User: What surface does this antibody Fv cover on its target, a DUF2508 domain-containing protein from Bacillota?

Target: MNKRKQNKYSMLTEGEKLLLAIQEIQTRLICARQGFEAATDEALVDSYIFEITALQKKYDFFLKTAKEMGLTMPFRKIG

Starting Fv: VH: QVQLQESGPGLVKPSETLSLTCTVSGFSVSSYNLHWVRQAPGKGLEWLGVIPLSRRTIYNTPFTSRLTISVDTSKNQFSLKLSSVTAADTAVYYCARGSGNILYHWGQGTLVTVSS VL: EIVLTQSPDFQSVTPKEKVTITCRASQSVMSFLHWYQQKPDQSPKLLIKHVSQLLSGIPSRFSGSGSGTDFTLTINSLEAEDAATYYCQQTFTLLTTFGQGTKLEIK

Folding the sequences together gives this model.
Amino acid sequence: MNKRKQNKYSMLTEGEKLLLAIQEIQTRLICARQGFEAATDEALVDSYIFEITALQKKYDFFLKTAKEMGLTMPFRKIG
Amino acid sequence: QVQLQESGPGLVKPSETLSLTCTVSGFSVSSYNLHWVRQAPGKGLEWLGVIPLSRRTIYNTPFTSRLTISVDTSKNQFSLKLSSVTAADTAVYYCARGSGNILYHWGQGTLVTVSS
Amino acid sequence: EIVLTQSPDFQSVTPKEKVTITCRASQSVMSFLHWYQQKPDQSPKLLIKHVSQLLSGIPSRFSGSGSGTDFTLTINSLEAEDAATYYCQQTFTLLTTFGQGTKLEIK
């Protein structure tokens, strides 16, 4: 039972794993932007700016990878 | 009461540097994200950039080589310098206070004309 | 860059009518879309944040809706003072952008 989650993930195609990764990035971007709007601490504002920047670069890379694999826009519904 | 007021020369010659100051009251420049936005006559709003609390300034892409935004905490002011101006830089310039990039408070704007 | 396209560019409207302005994003901005009003010779004023949240002091005849790429600002029963240009703004990316504006005039 403890390995059921790992076994289910390992059965996914590389395209399906990529779509899940893109969904994860979008969720993190939402949270980081909400944090950036609410933050009143200098270090925390800076932390959100770096996080958003890093996530956007990773998002762009994964979208490029999906295009190279021939994946179509069905995964756009997550955002 | 939160107020922002732009000041600076209304006329700038081509190739020179446009320099504006925003003087604020009712809050400290050290406590908020501070933005510049411009509007060419008869045109829409164009975001120029923000100096956030971290002071790691973010500029809109067309302006990264020409634009400097800075803060003077002792005078409770922040400023804009735009180098190598042309007629295309003629606009009303607004300073604004943001929560993130949502602009809750705006100055009244100042017209800057770039002309010989 | 996320491009916001507003429609219409211009609309001449009769007082008391319902007015609808749309904003379409070139890619999803989720709920990070805001509306500003700019009256002639005035600075912009934030009306609505996060699609549908009215700012304090904004009349209840203003409302917003939408998500993702398609957003709407609605003015129920237009007043003469609502003659202005309206802008949408996205803050989904750090490089925030504005729509081109929609100008409302009273007939």
């Amino acid at each position: 039972m403890n390995k059921r989650k790992q076994n289910k993930y390992s059965m996914l195609t590389e395209g399906e794993k990529l779509l899940l990764a893109i969904q994860e990035i979008q969720t993190r971007l939402i949270c980081a932007r909400q944090g950036f709007e609410a933050a009143t601490d200098e270090a925390l504002v800076d932390s959100y700016i770096f996080e958003i920047t890093a996530l956007q670069k990773k998002y762009d890379f994964f979208l490029k990878t999906a295009k190279e694999m021939g994946l179509t826009m069905p995964f756009r519904k997550i955002g | 009461q939160v107020q922002l007021q732009e000041s600076g020369p209304g006329l700038v010659k081509p190739s020179e540097t446009l320099s504006l100051t925003c003087t604020v009251s009712g809050f400290s420049v050290s406590s908020y994200n501070l933005h510049w936005v411009r509007q060419a006559p008869g045109k829409g709003l164009e975001w120029l950039g923000v100096i956030p609390l971290s002071r790691r300034t973010i500029y809109n892409t067309p302006f990264t080589s020409r634009l400097t935004i800075s803060v003077d905490t002792s005078k409770n002011q922040f400023s804009l310098k735009l180098s190598s101006v042309t007629a295309a830089d003629t606009a009303v310039y607004y300073c604004a206070r943001g929560s993130g990039n949502i602009l809750y408070h705006w100055g009244q704007g100042t017209l800057v004309t770039v002309s010989s | 860059e996320i491009v916001l396209t507003q429609s219409p560019d211009f609309q001449s409207v009769t007082p008391k009518e319902k007015v609808t302005i749309t904003c379409r994003a070139s890619q999803s901005v989720m709920s990070f879309l805001h509306w500003y009003q700019q009256k002639p010779d005035q600075s912009p004023k934030l009306l609505i944040k996060h699609v549908s949240q009215l700012l304090s002091g904004i009349p209840s005849r203003f409302s917003g809706s939408g998500s993702g790429t398609d957003f709407t600002l609605t003015i129920n029963s237009l007043e003469a003072e609502d003659a202005a240009t309206y802008y949408c703004q996205q803050t989904f990316t750090l490089l925030t952008t504005f729509g081109q504006g929609t100008k409302l005039e009273i007939k």

Expert: It covers a mostly helical surface where hydrophobic side chains lie among charged ones. Every structure and binding outcome here is a computed prediction, and nothing is measured.

H: and L: mark the antibody's heavy and light chains, target residues have no prefix, and numbering is sequential along each chain. Each trial is compared with the working design, the best so far.

User: Explain briefly how tyrosine in place of H:Ser54 changes binding.

Expert: It erodes predicted binding. This CDR-H2 serine sits against Asp46 and hydrogen bonds to it. The variant has no reliable pose, so crowding by the large ring is only an inference.

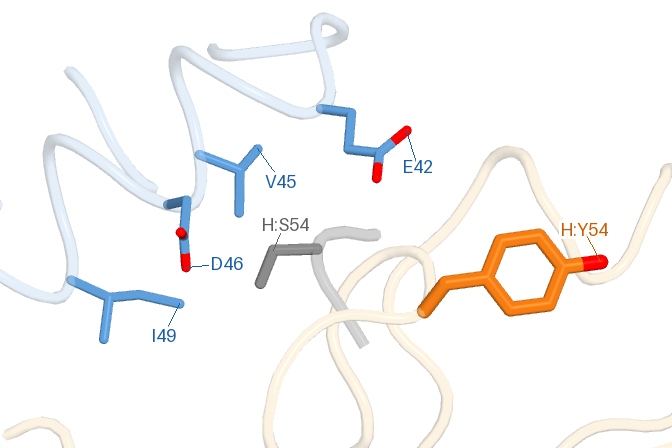
Tyrosine (orange) in place of H:Ser54 (gray), overlaid on the earlier pose, with target Glu42, Val45, Asp46 and Ile49 in blue. Throughout, dashed lines are the polar contacts of just the one model drawn; the text follows the consensus of the predictions, so the two can differ.

User: Any binding benefit from arginine in place of L:His50?

Expert: No predicted benefit, and no harm. In CDR-L2, a hydrogen bond to Glu37 becomes a salt bridge, so either polar partner seems adequate. Histidine stays.

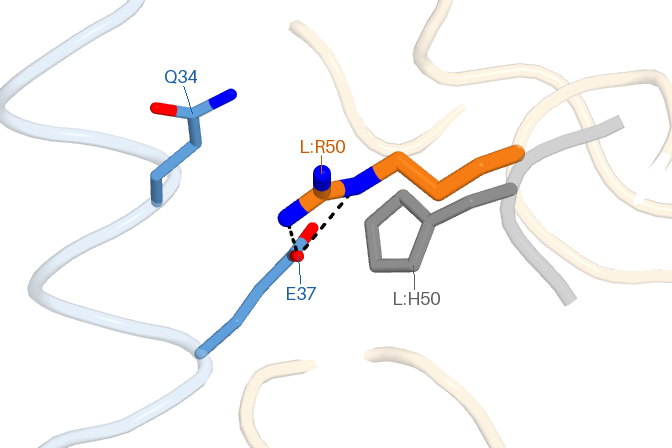
Arginine in place of L:His50, with Gln34 and Glu37.

User: Does glutamine in place of L:Leu94 reduce binding?

Expert: Yes, it reduces predicted binding. This CDR-L3 leucine rests against Phe36 and Ile52. The variant cannot be placed confidently, but a polar amide probably suits that hydrophobic patch poorly.

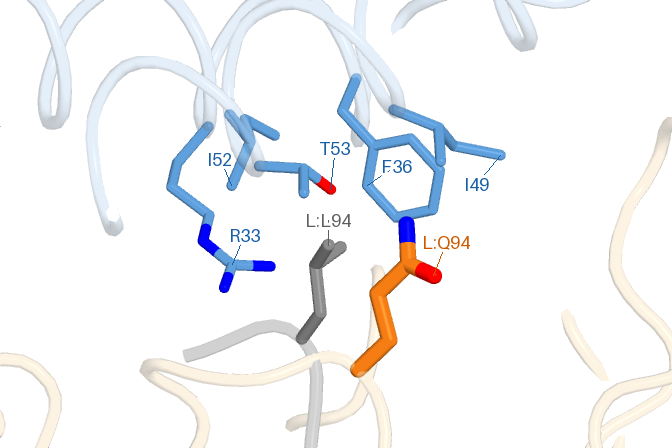
Glutamine in place of L:Leu94, with Phe36, Ile49 and Ile52.

User: How does tyrosine in place of L:Phe92 change binding?

Expert: It leaves modelled binding as is. This CDR-L3 position keeps its backbone hydrogen bond to Arg33, and tyrosine adds packing against that residue without an evident gain.

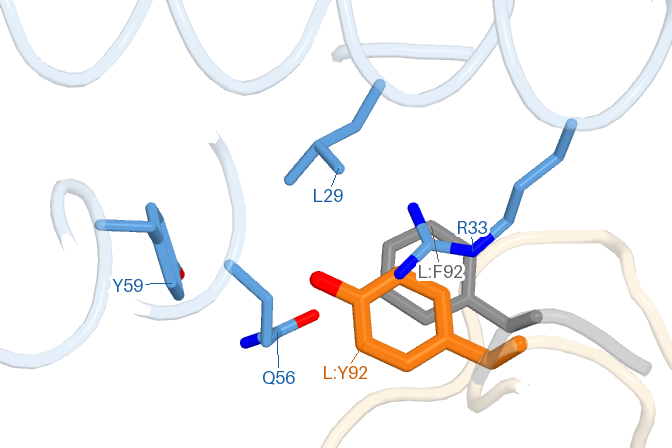
Tyrosine in place of L:Phe92, with Leu29, Arg33 and Tyr59.

User: Any benefit from isoleucine in place of H:Ser54?

Expert: None. It's a predicted liability. Isoleucine lacks the hydroxyl that serine offers Asp46, and no dependable pose emerges. Like tyrosine, it may be too bulky here.

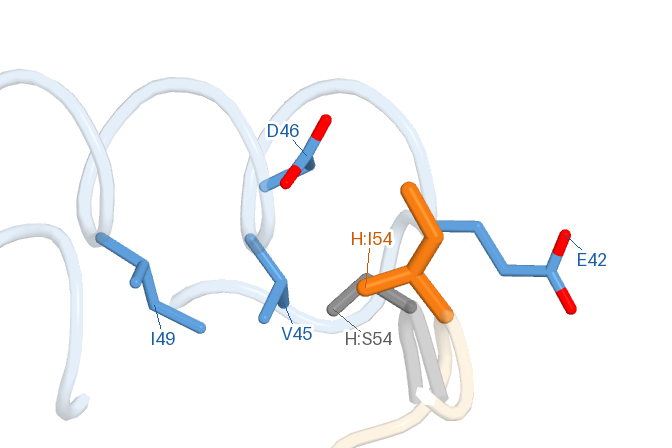
Isoleucine in place of H:Ser54, with Glu42, Val45 and Asp46.

User: Does histidine in place of L:Leu94 reduce binding?

Expert: Yes, computed binding falls. The variant's placement is uncertain, but histidine, like glutamine, is more polar than leucine, suggesting that Phe36 and Ile52 prefer a hydrophobic neighbor.

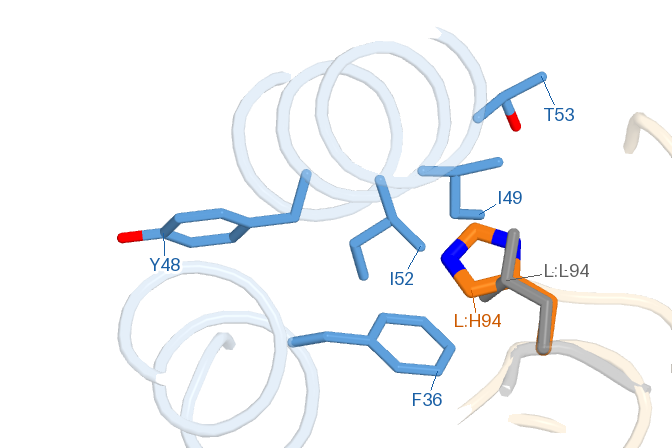
Histidine in place of L:Leu94, overlaid on the earlier pose, with Phe36, Tyr48 and Ile52.

User: Explain what methionine in place of L:Phe92 does to binding.

Expert: Predicted binding stays about level. The hydrogen bond to Arg33 survives, plausibly because it uses the antibody's backbone, and L:Leu94 now also touches Arg33. The substitution is not kept.

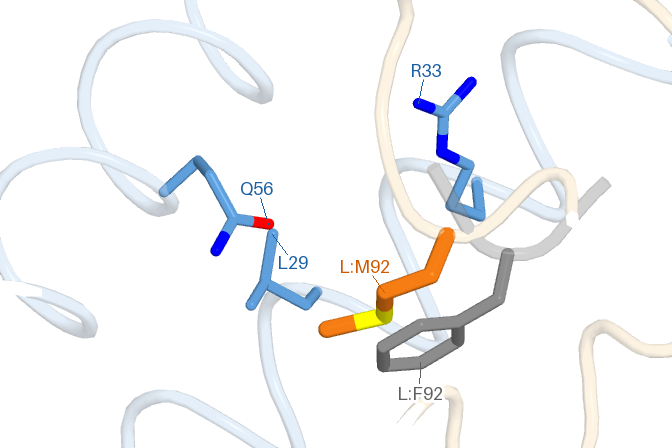
Methionine in place of L:Phe92, with Leu29, Arg33 and Gln56.

User: Any benefit from histidine in place of H:Arg56?

Expert: Neither benefit nor harm is predicted. This CDR-H2 arginine forms a salt bridge with Asp46 and leans on Phe50, whereas histidine only grazes Asp46. A new contact between L:Ser28 and Phe75 may compensate, or the bridge may matter little.

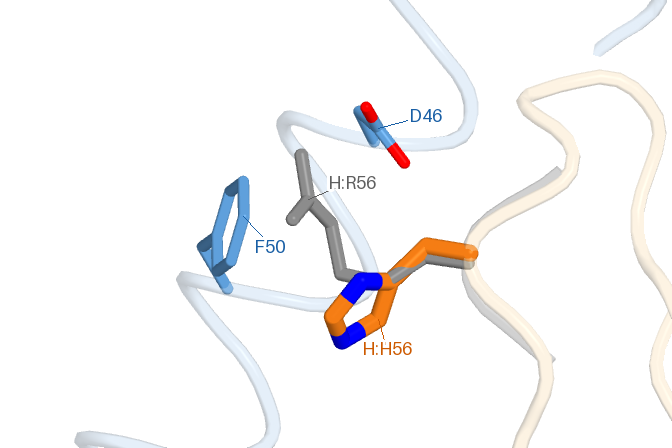
Histidine in place of H:Arg56, with Asp46 and Phe50.

User: Does tryptophan in place of H:Ser99 reduce binding?

Expert: No, predicted binding holds. This CDR-H3 position trades a hydrogen bond to the backbone of Glu37 for packing against Thr40, apparently an even exchange.

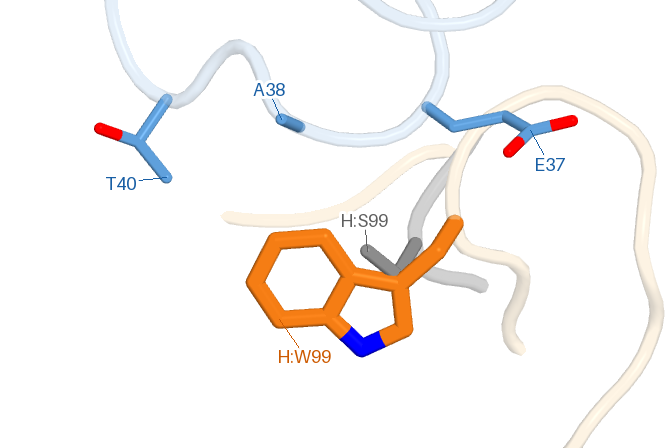
Tryptophan in place of H:Ser99, with Glu37, Ala38 and Thr40.

User: How does lysine in place of H:Arg56 change binding?

Expert: It leaves computed binding much as it is. Lysine, also positive, keeps the Asp46 salt bridge but gives up Phe50. H:Ser54 loses its hydrogen bond to Asp46 too, hinting that serine's small size matters more than that bond.

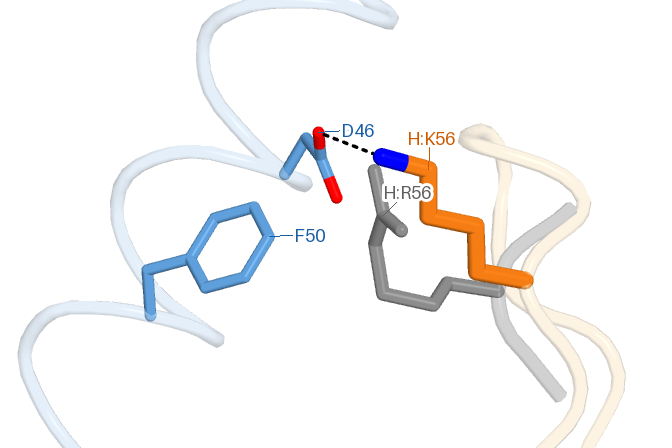
Lysine in place of H:Arg56, with Asp46 and Phe50.

User: Any benefit from serine in place of L:Thr91?

Expert: No gain or loss is expected. This CDR-L3 threonine only brushes Arg33 and Glu37, while serine hydrogen bonds to Arg33 through both backbone and side chain. The contacts don't explain why that brings no advantage.

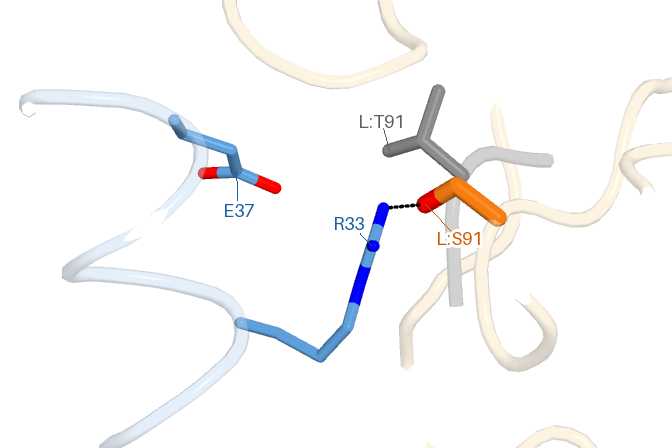
Serine in place of L:Thr91, with Arg33 and Glu37.

User: Does glutamine in place of H:Arg56 reduce binding?

Expert: No, modelled binding holds. Neutral glutamine keeps the Phe50 contact without the Asp46 salt bridge, so a positive charge appears dispensable here.

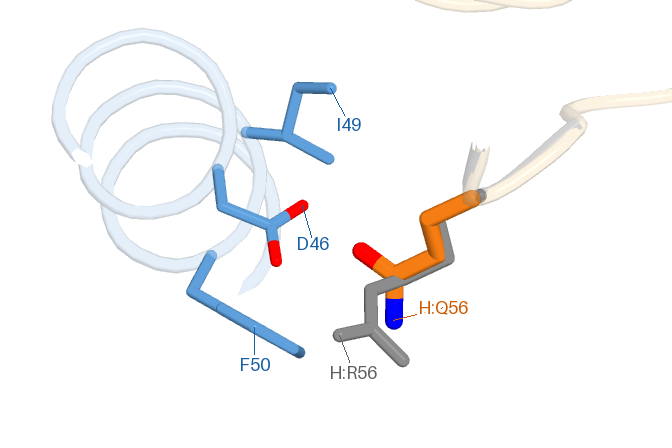
Glutamine in place of H:Arg56, with Asp46, Ile49 and Phe50.

User: Explain briefly how valine in place of H:Arg56 changes binding.

Expert: It erodes predicted binding. No trustworthy pose shows what becomes of the Asp46 and Phe50 contacts. The tolerated residues are all longer and polar, so valine may lack reach or polarity. The starting Fv remains the working design.

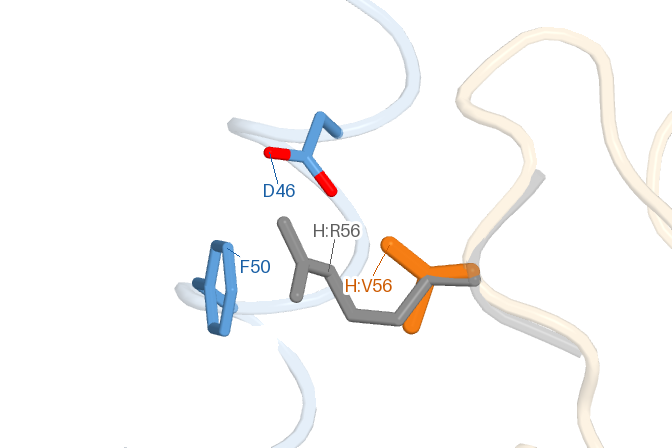
Valine in place of H:Arg56, with Asp46 and Phe50.

User: Any benefit from alanine in place of H:Pro52?

Expert: Yes, a large predicted benefit. This CDR-H2 proline rests on Ile49, while alanine only skims Val45 and Ile49. The new contacts come from its neighbors: H:Leu53 reaches Asp41 and Glu42, and H:Ser54 reaches Glu42. Removing proline's rigid ring may let the loop settle closer to the target. Alanine enters the working design.

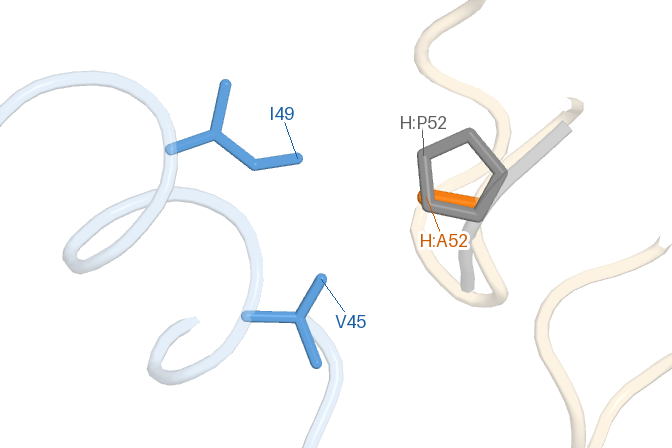
Alanine in place of H:Pro52, with Val45 and Ile49.

User: Does tryptophan in place of L:Phe92 reduce binding?

Expert: No, it increases predicted binding. In the working design, phenylalanine lies against Leu29 and Tyr59. Tryptophan covers Leu29, Ile30 and Arg33, retaining the backbone hydrogen bond to Arg33. Its broader ring may span the helix better, though the tyrosine and methionine trials lack H:Ala52 and aren't strictly comparable. Tryptophan is carried forward.

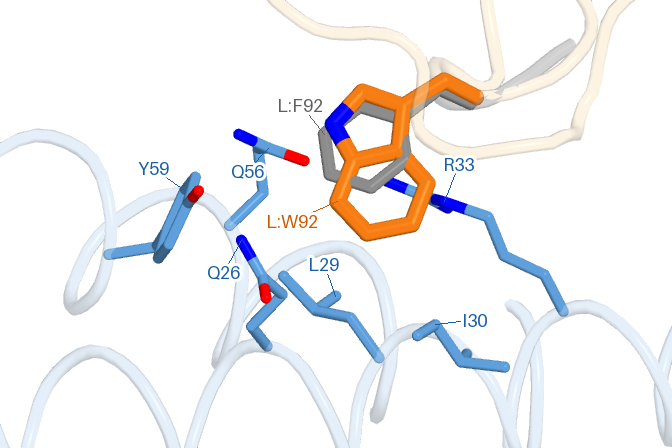
Tryptophan in place of L:Phe92, with Leu29, Ile30, Arg33 and Tyr59.

User: How does lysine in place of H:Gly100 change binding?

Expert: It sharply erodes predicted binding. This CDR-H3 glycine scarcely meets Phe36 and Glu37. Lysine presses against Glu37, but H:Ile102 loses its contact there, L:Phe32 leaves Gln34, and L:Trp92 loses its backbone bond to Arg33. A long side chain probably pushes the surrounding loops out of position. Glycine stays.

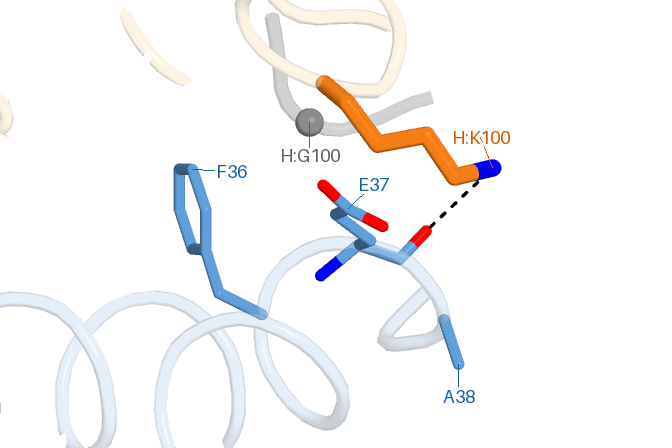
Lysine in place of H:Gly100, with Phe36, Glu37 and Ala38.

User: Any benefit from tryptophan in place of H:Leu53?

Expert: None. It's a modelled liability. Both residues contact Thr40, Glu42 and Val45 from CDR-H2, but tryptophan loses Asp41. The bulky ring may fit this stretch less snugly, and leucine remains.

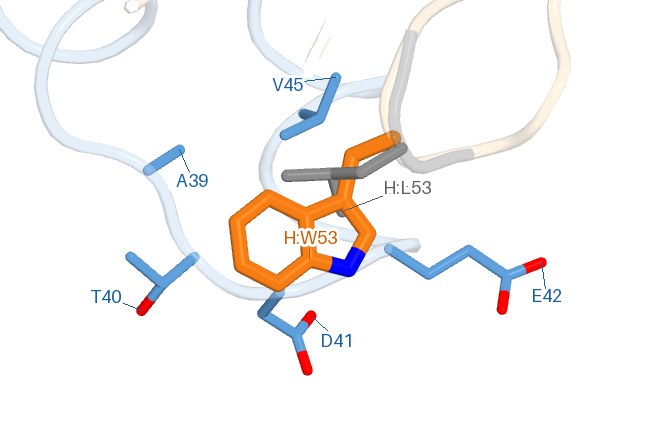
Tryptophan in place of H:Leu53, with Thr40, Asp41, Glu42 and Val45.

User: Does glutamine in place of H:Asn101 reduce binding?

Expert: No, it increases computed binding. This CDR-H3 asparagine hardly reaches Phe36, whereas glutamine settles against it and hydrogen bonds to Arg33. The extra methylene likely brings the same amide within range. Glutamine joins the working design.

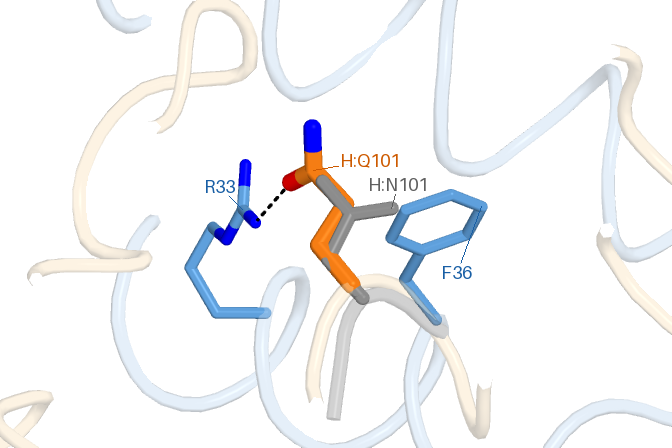
Glutamine in place of H:Asn101, with Arg33 and Phe36.

User: Which design comes out best overall?

Expert: The one carrying H:Ala52, H:Gln101 and L:Trp92. Its predicted binding is far better than the starting Fv's, and its interface is modelled with confidence.

Final Fv: VH: QVQLQESGPGLVKPSETLSLTCTVSGFSVSSYNLHWVRQAPGKGLEWLGVIALSRRTIYNTPFTSRLTISVDTSKNQFSLKLSSVTAADTAVYYCARGSGQILYHWGQGTLVTVSS VL: EIVLTQSPDFQSVTPKEKVTITCRASQSVMSFLHWYQQKPDQSPKLLIKHVSQLLSGIPSRFSGSGSGTDFTLTINSLEAEDAATYYCQQTWTLLTTFGQGTKLEIK

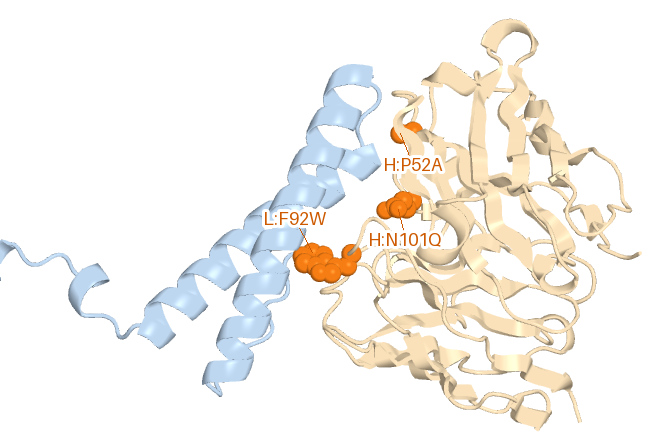
The final complex, with the target pale blue, the antibody pale orange and the substituted side chains as orange spheres.

User: What does this target want from a binder?

Expert: The predictions favor a compact CDR-H2 along the stretch from Thr40 to Phe50: alanine rather than proline at H:52, leucine at H:53 and a small serine at H:54. H:56 accepts several longer polar side chains, charged or not.

Around Arg33 and Phe36, they favor a broad aromatic at L:92, hydrophobic leucine at L:94 and glutamine's longer amide at H:101. In the final model, L:Thr91 rather than L:Trp92 supplies the backbone bond to Arg33. Glu37 accepts histidine or arginine at L:50. H:Ile58, H:Ile102, L:Met30 and L:Phe32 add packing, though no trial varies them.

The predictions argue against extra bulk at H:53, H:54 and especially H:100, valine at H:56, and polar side chains at L:94.